# Side-chain preferences of a minibinder for a KTSC domain-containing protein

The target was a KTSC domain-containing protein from Pedobacter.

Target sequence: MKTRLLNTRNKIVTPSSGTTNHVDYAEHKQVLEIAYTGGKTYHYYNVDLNVWNEYRTEVLNGGSSGVFVNTRIKPVYHNYEQIY

Starting binder sequence: MTELERKLAALKEALGRLPGSPEERRADEAVARIMSSFAEEVRRASPEDRAAVRRLMERYGSGFASFRPRIEEALQ

Here is the predicted structure of the unmutated complex.
Amino acid sequence: MKTRLLNTRNKIVTPSSGTTNHVDYAEHKQVLEIAYTGGKTYHYYNVDLNVWNEYRTEVLNGGSSGVFVNTRIKPVYHNYEQIY
Amino acid sequence: MTELERKLAALKEALGRLPGSPEERRADEAVARIMSSFAEEVRRASPEDRAAVRRLMERYGSGFASFRPRIEEALQ
Repeated sequence: MKTRLLNTRNKIVTPSSGTTNHVDYAEHKQVLEIAYTGGKTYHYYNVDLNVWNEYRTEVLNGGSSGVFVNTRIKPVYHNYEQIY
Repeated sequence: MTELERKLAALKEALGRLPGSPEERRADEAVARIMSSFAEEVRRASPEDRAAVRRLMERYGSGFASFRPRIEEALQ
């Protein structure tokens, strides 16, 4: 059992992504959760709601989760923790 | 679709295939090269092609929203 998952209503499963299995966001904590296809899951801290809204909108409208991660998350948010 | 749009779409597809987790450090160099190529293509574009790129970035669901900061910088 993975007890540290956010499991919020924001969770999006991304089965067509070669990069992520799911993304999630806890608005009150400002924590972005990314479960990578390699089996590891990360929490990124201090991620503004507006960034999450952009991520959600891109993914739900057919954009690439992997492109967003590699351009908007990984290069910017260095305060993170691997939770699995 | 313009030639620029095709090139940007190809760069987007290559970027989307890269691993994204923090420990995949070799992917960081590939991301940097792709973003640099993306910016250079936009910077060299004709006025007509630049207008097409702006329309692409503003179109809902286009898949290019994540590129907006780099594209806006290149279009200046």

All structures and outcomes described here were predicted by computation, and none was tested at the bench.

## The binder's first loop and neighbouring helices

Once L18S+E23W+A27Y was introduced into the starting binder, the predicted interaction weakened sharply. In the loop, L18 had made backbone hydrogen bonds to target T19 and N70, and E23 had formed a salt bridge with target K40 and a hydrogen bond to Y42. A27, in helix 2, had only grazed target K74. Tryptophan cannot supply a salt bridge, but the candidate had no reliable pose and no single edit could be blamed.

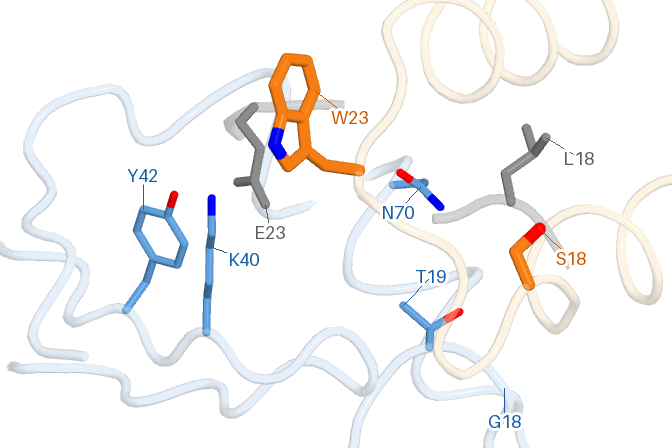
E23W and L18S overlaid on the earlier design's pose near target T19, K40, Y42 and N70, with old side chains gray, new ones orange and target residues blue. Here and below, any dashes link polar atoms that lie close in one sampled model; the text follows the consensus of the predictions, so the two can differ.

L15I+S21E+R70Y on the binder raised predicted binding above that of the starting design, and this candidate became the incumbent. In helix 4, R70 had lacked a steady partner, whereas Y70 lay against target T71 and hydrogen-bonded to its backbone. In helix 1, I15 kept the leucine's contact with target V67 but lost T71. E21, like the serine, rested on target Y36 and bonded through its backbone to K74. Binder P22, E24 and V31 lost contacts. The tyrosine was a plausible source of the gain, although it was never tested alone.

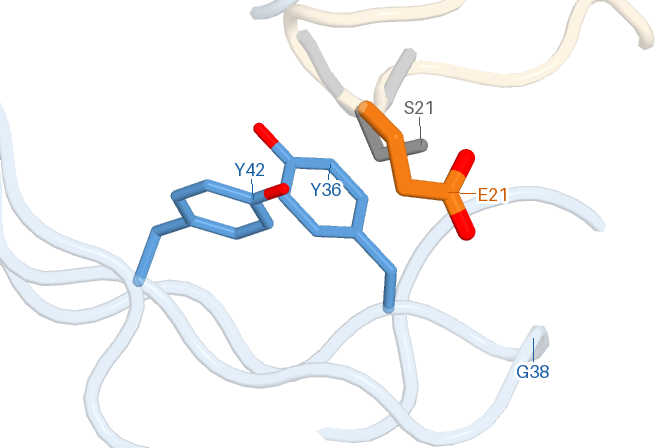
S21E beside target Y36, G38 and Y42.

Variant G16L+P19F+G61A behaved in the model as a severely compromised binder, with no dependable placement on the target. Binder G16, in helix 1, had made a backbone hydrogen bond to target T19, while loop residues P19 and G61 had touched the target only lightly. Replacing glycine and proline alters backbone preferences as well as bulk, so the loop may have been distorted.

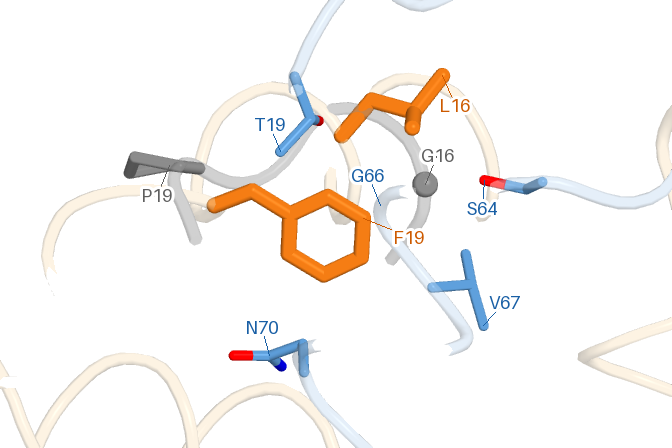
P19F and G16L near target T19, S64, V67 and N70.

After V31Q, the binder showed a loss in predicted affinity relative to the incumbent. The helix 2 valine had merely brushed target N70. The glutamine packed against that residue and hydrogen-bonded to its backbone, and binder I15 also gained a backbone bond to N70. These added contacts did not explain the decline.

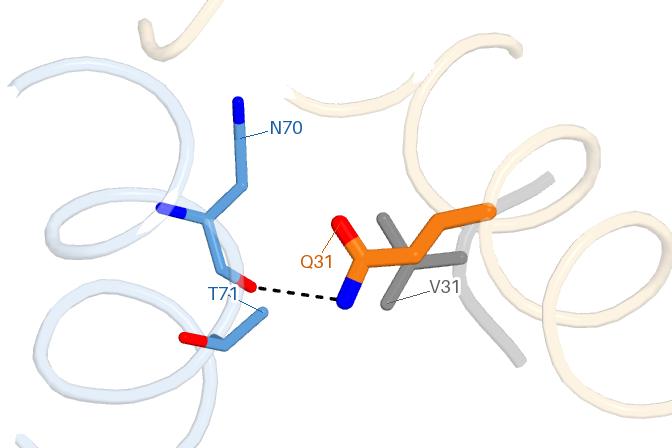
V31Q beside target N70 and T71.

## The patch around target V67 and the adjoining loop

The predicted effect of F67K was much weaker binding. The helix 4 phenylalanine had rested on target V67 and T71, whereas the lysine found no lasting contact. This suggested that the methyl groups of the valine and threonine were better covered by a broad nonpolar ring than by a flexible, charged chain.

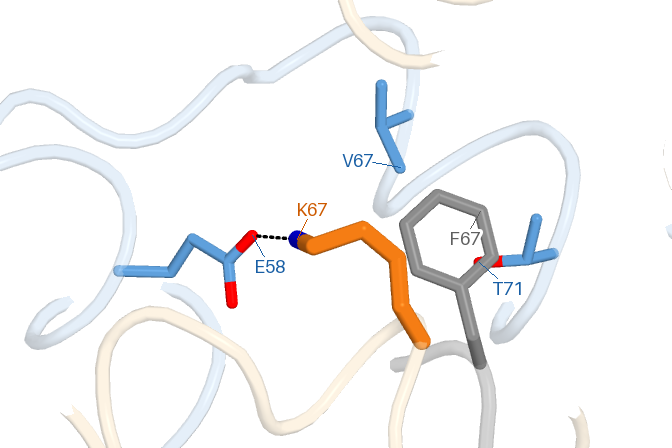
F67K near target E58, V67 and T71.

Once L18A was introduced, the modelled interaction became far weaker. The backbone hydrogen bond from this loop position switched from target T19 to N70, and binder P22 came away from target Y44. Since the leucine had bonded through its backbone, its side chain may have mattered mainly by holding the loop in shape.

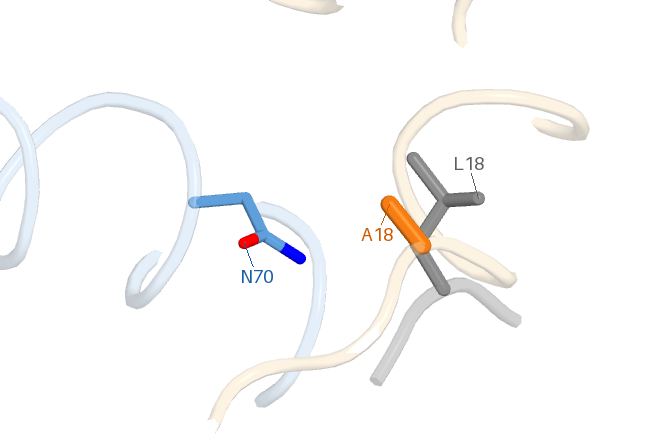
L18A beside target N70.

K12E+E21Q+E23A on the binder brought predicted binding far below the incumbent's and left the pose uncertain. K12, in helix 1, had lain at the edge of target V67, and E21 had contacted target Y36 and K74. Alanine at 23 could provide neither the salt bridge to target K40 nor the hydrogen bond to Y42, a possible cause that was not separated from the other edits.

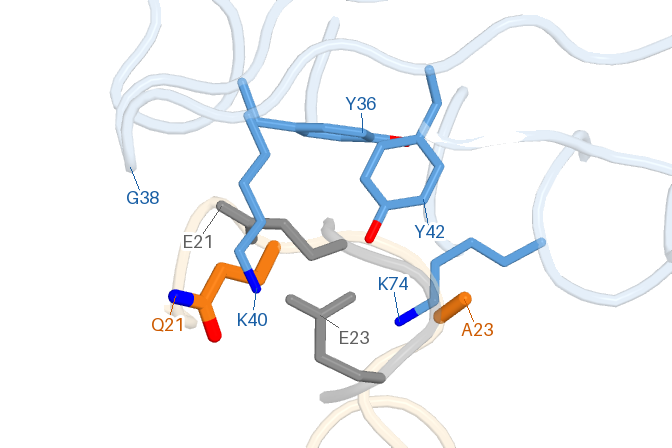
E21Q and E23A overlaid on the earlier design's pose near target Y36, K40, Y42 and K74.

Variant E23R+E24K+F67K was predicted to be a much poorer binder, and no credible complex emerged. Binder E23 had paired with target K40 and E24 had skirted target K74, so both loop edits placed positive charge near lysines, where repulsion would be expected. F67K had already been very damaging alone, however, so the cost of the charge reversals remained unknown.

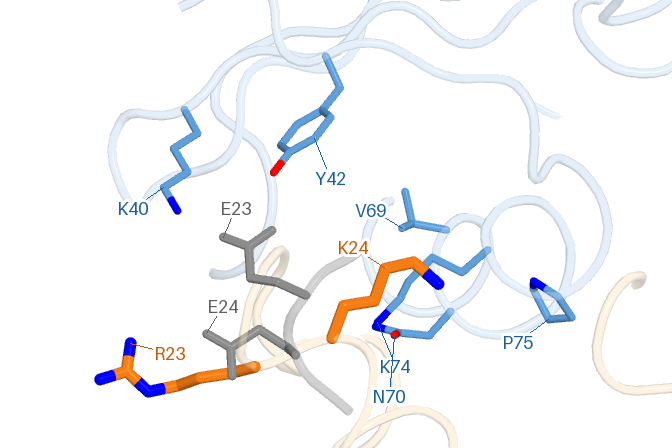
E23R and E24K overlaid on the earlier design's pose near target K40, Y42, K74 and P75.

After G20D+P22E+P69K, expected affinity fell far short of the incumbent's, and the binder could not be placed with confidence. In the loop, G20 had made a backbone hydrogen bond to target Y36, and P22 had nestled against target Y42, Y44 and Y80. P69, in helix 4, had no consistent partner. Proline stacks well on aromatic rings, which glutamate would probably do poorly, though any of the edits could have contributed.

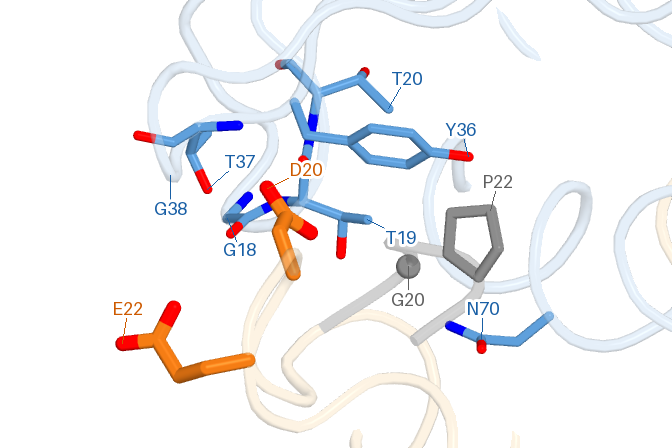
G20D and P22E overlaid on the earlier design's pose near target T19, Y36, G38 and N70.

The computed effect of I15H was a large drop in binding. The helix 1 isoleucine had packed against target V67, and with histidine the model settled on no trustworthy pose. Leucine and isoleucine had both been accommodated here, which suggested that the site suited an aliphatic side chain better than a polar ring.

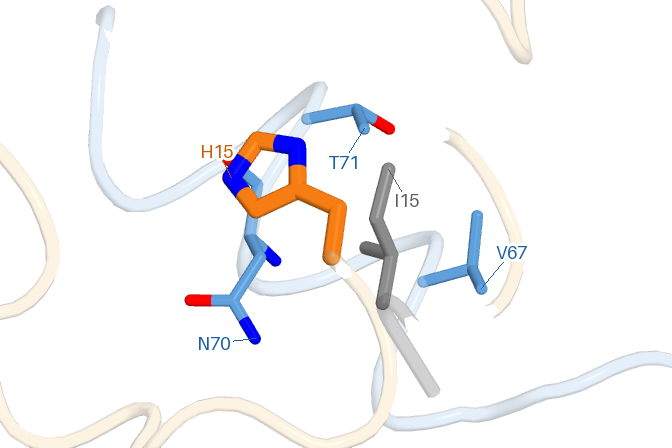
I15H near target V67, N70 and T71.

## Around target K74, R72 and Y36

Once D28N was introduced, the predicted interaction strengthened, and the edit was carried forward in a new incumbent. The helix 2 aspartate had formed a salt bridge with target K74, which the asparagine replaced with a hydrogen bond. The backbones of binder P19 and G20 gained bonds to the same lysine, and I15 reached target T71. Binder G16 and L18 lost their bonds to target T19, and P22 its contact with Y44. A neutral partner may have freed the lysine to engage the loop's backbone.

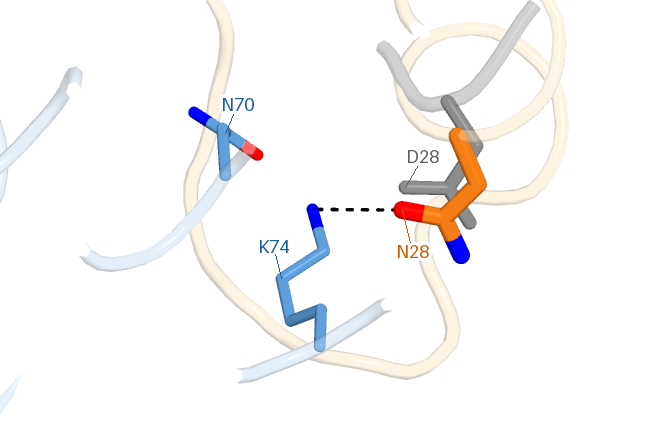
D28N beside target N70 and K74.

P69K on the binder, this time alone, sent predicted binding well below the incumbent's. In the current pose the helix 4 proline leaned on target R72, but the lysine made no stable contact. Binder G20 lost its bond to target K74 and P22 left Y36, although backbone bonds formed from binder G16 and L18 to target T19 and from binder S66 to target T71. Positive charge beside the arginine, or the loss of proline's rigidity, may have shifted the binder.

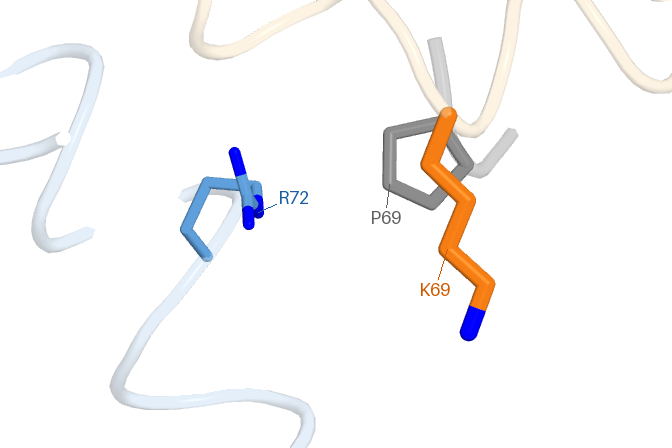
P69K near target R72.

Variant G20S behaved in the model as a weaker binder than the incumbent. The serine kept the glycine's backbone bonds to target Y36 and K74, while adding packing against Y36 and V69 and a hydrogen bond to N70. Binder I15, P22 and N28 also gained contacts. None of this accounted for the loss, but the loop may have needed a backbone conformation more accessible to glycine.

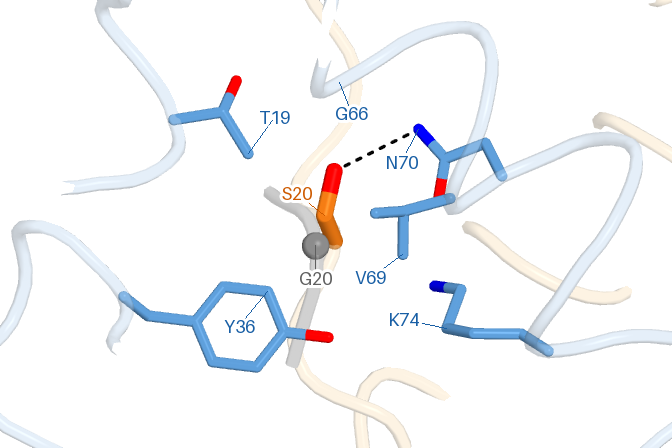
G20S among target T19, Y36, V69, N70 and K74.

After E21L, the binder showed approximate parity in predicted affinity with the incumbent, which was retained. The leucine preserved the glutamate's contact with target Y36 and its backbone bond to K74, and extended its packing to K40 and Y42. Binder I15, P22 and N28 again gained contacts. Negative charge therefore seemed dispensable at this loop position, and the extra packing brought no evident benefit.

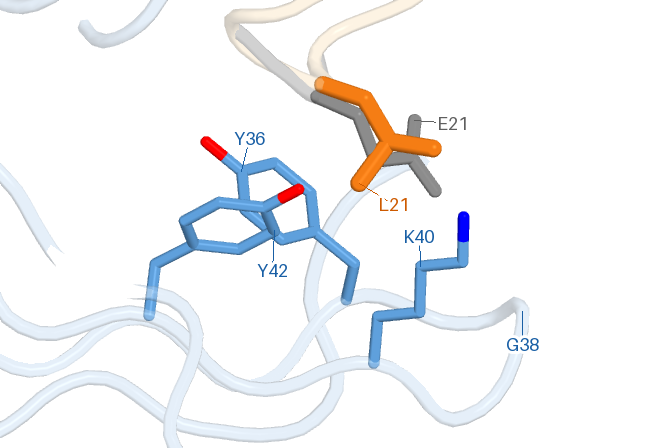
E21L beside target Y36, K40 and Y42.

The expected effect of L18N was that binding became far weaker. The leucine's backbone had bonded to target N70, whereas the asparagine only skimmed T19 and N70. Binder G20 also lost its bond to target K74, and binder F67 lifted off target V67 and T71. Together with L18A, this suggested that both bulk and nonpolar character at 18 helped to seat the wider interface.

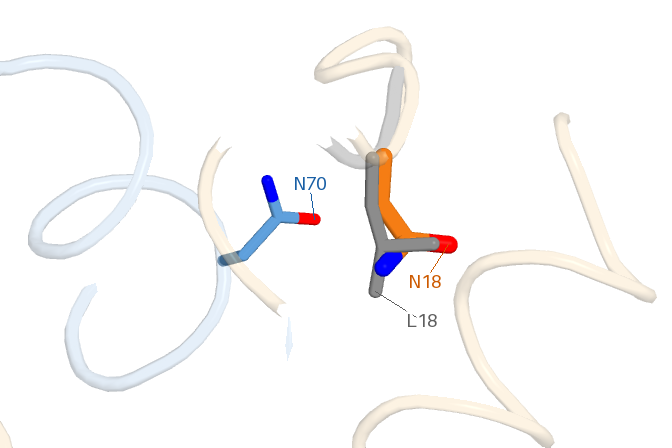
L18N beside target N70.

Once S66Q was introduced, the modelled interaction grew stronger, and this candidate replaced the incumbent. The helix 4 serine had made only glancing contact with target V67, F68, T71 and R72, whereas the glutamine packed against V67 and R72. Its longer, uncharged side chain probably spanned a gap that serine had left open.

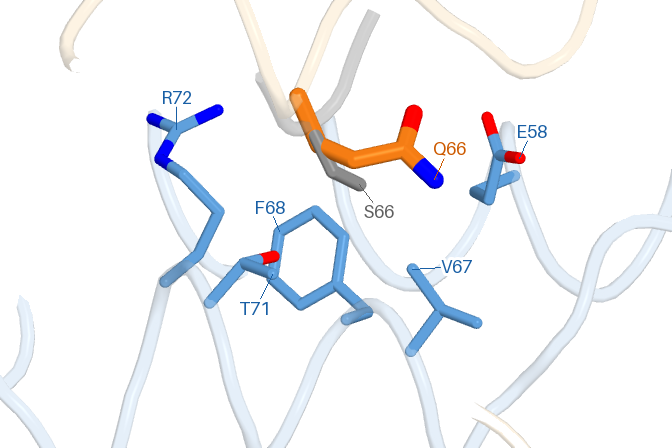
S66Q among target V67, F68, T71 and R72.

## What the target asks of a binder

The best design carried L15I+S21E+R70Y+D28N+S66Q. It was predicted to bind far better than the starting design, and its interface was modelled with confidence.

Final binder sequence: MTELERKLAALKEAIGRLPGEPEERRANEAVARIMSSFAEEVRRASPEDRAAVRRLMERYGSGFAQFRPYIEEALQ

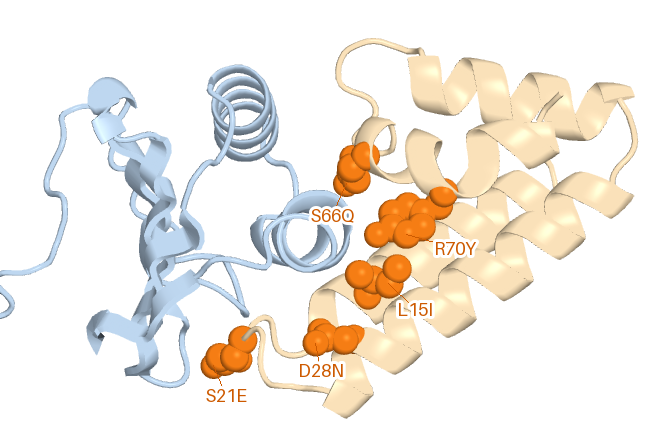
The final complex, with the target pale blue, the binder pale orange and side chains that differ from the start as orange spheres.

The predictions favored close packing over target V67, T71 and R72. On the binder, this meant an aliphatic residue at 15, phenylalanine at 67 and the reach of glutamine at 66, with K12 also resting on target V67. Tyrosine at 70 added a hydrogen bond to target T71, although its own contribution was not isolated.

The binder's loop bonded through its backbone to target Y36, N70 and K74. Here the predictions favored leucine at 18 and glycine at 20, accepted glutamate or leucine at 21, and preferred asparagine to aspartate at nearby 28. Binder P22 lay against target Y36, Y42 and Y80, and E23 paired with target K40 and Y42. Both appeared worth keeping, as did G16 and P19, though all were changed only alongside other edits.

The predictions argued against histidine at binder position 15, alanine or asparagine at 18, and lysine at 67 or 69. They also disfavored serine at 20 and glutamine at 31, both of which added contacts yet lowered expected affinity.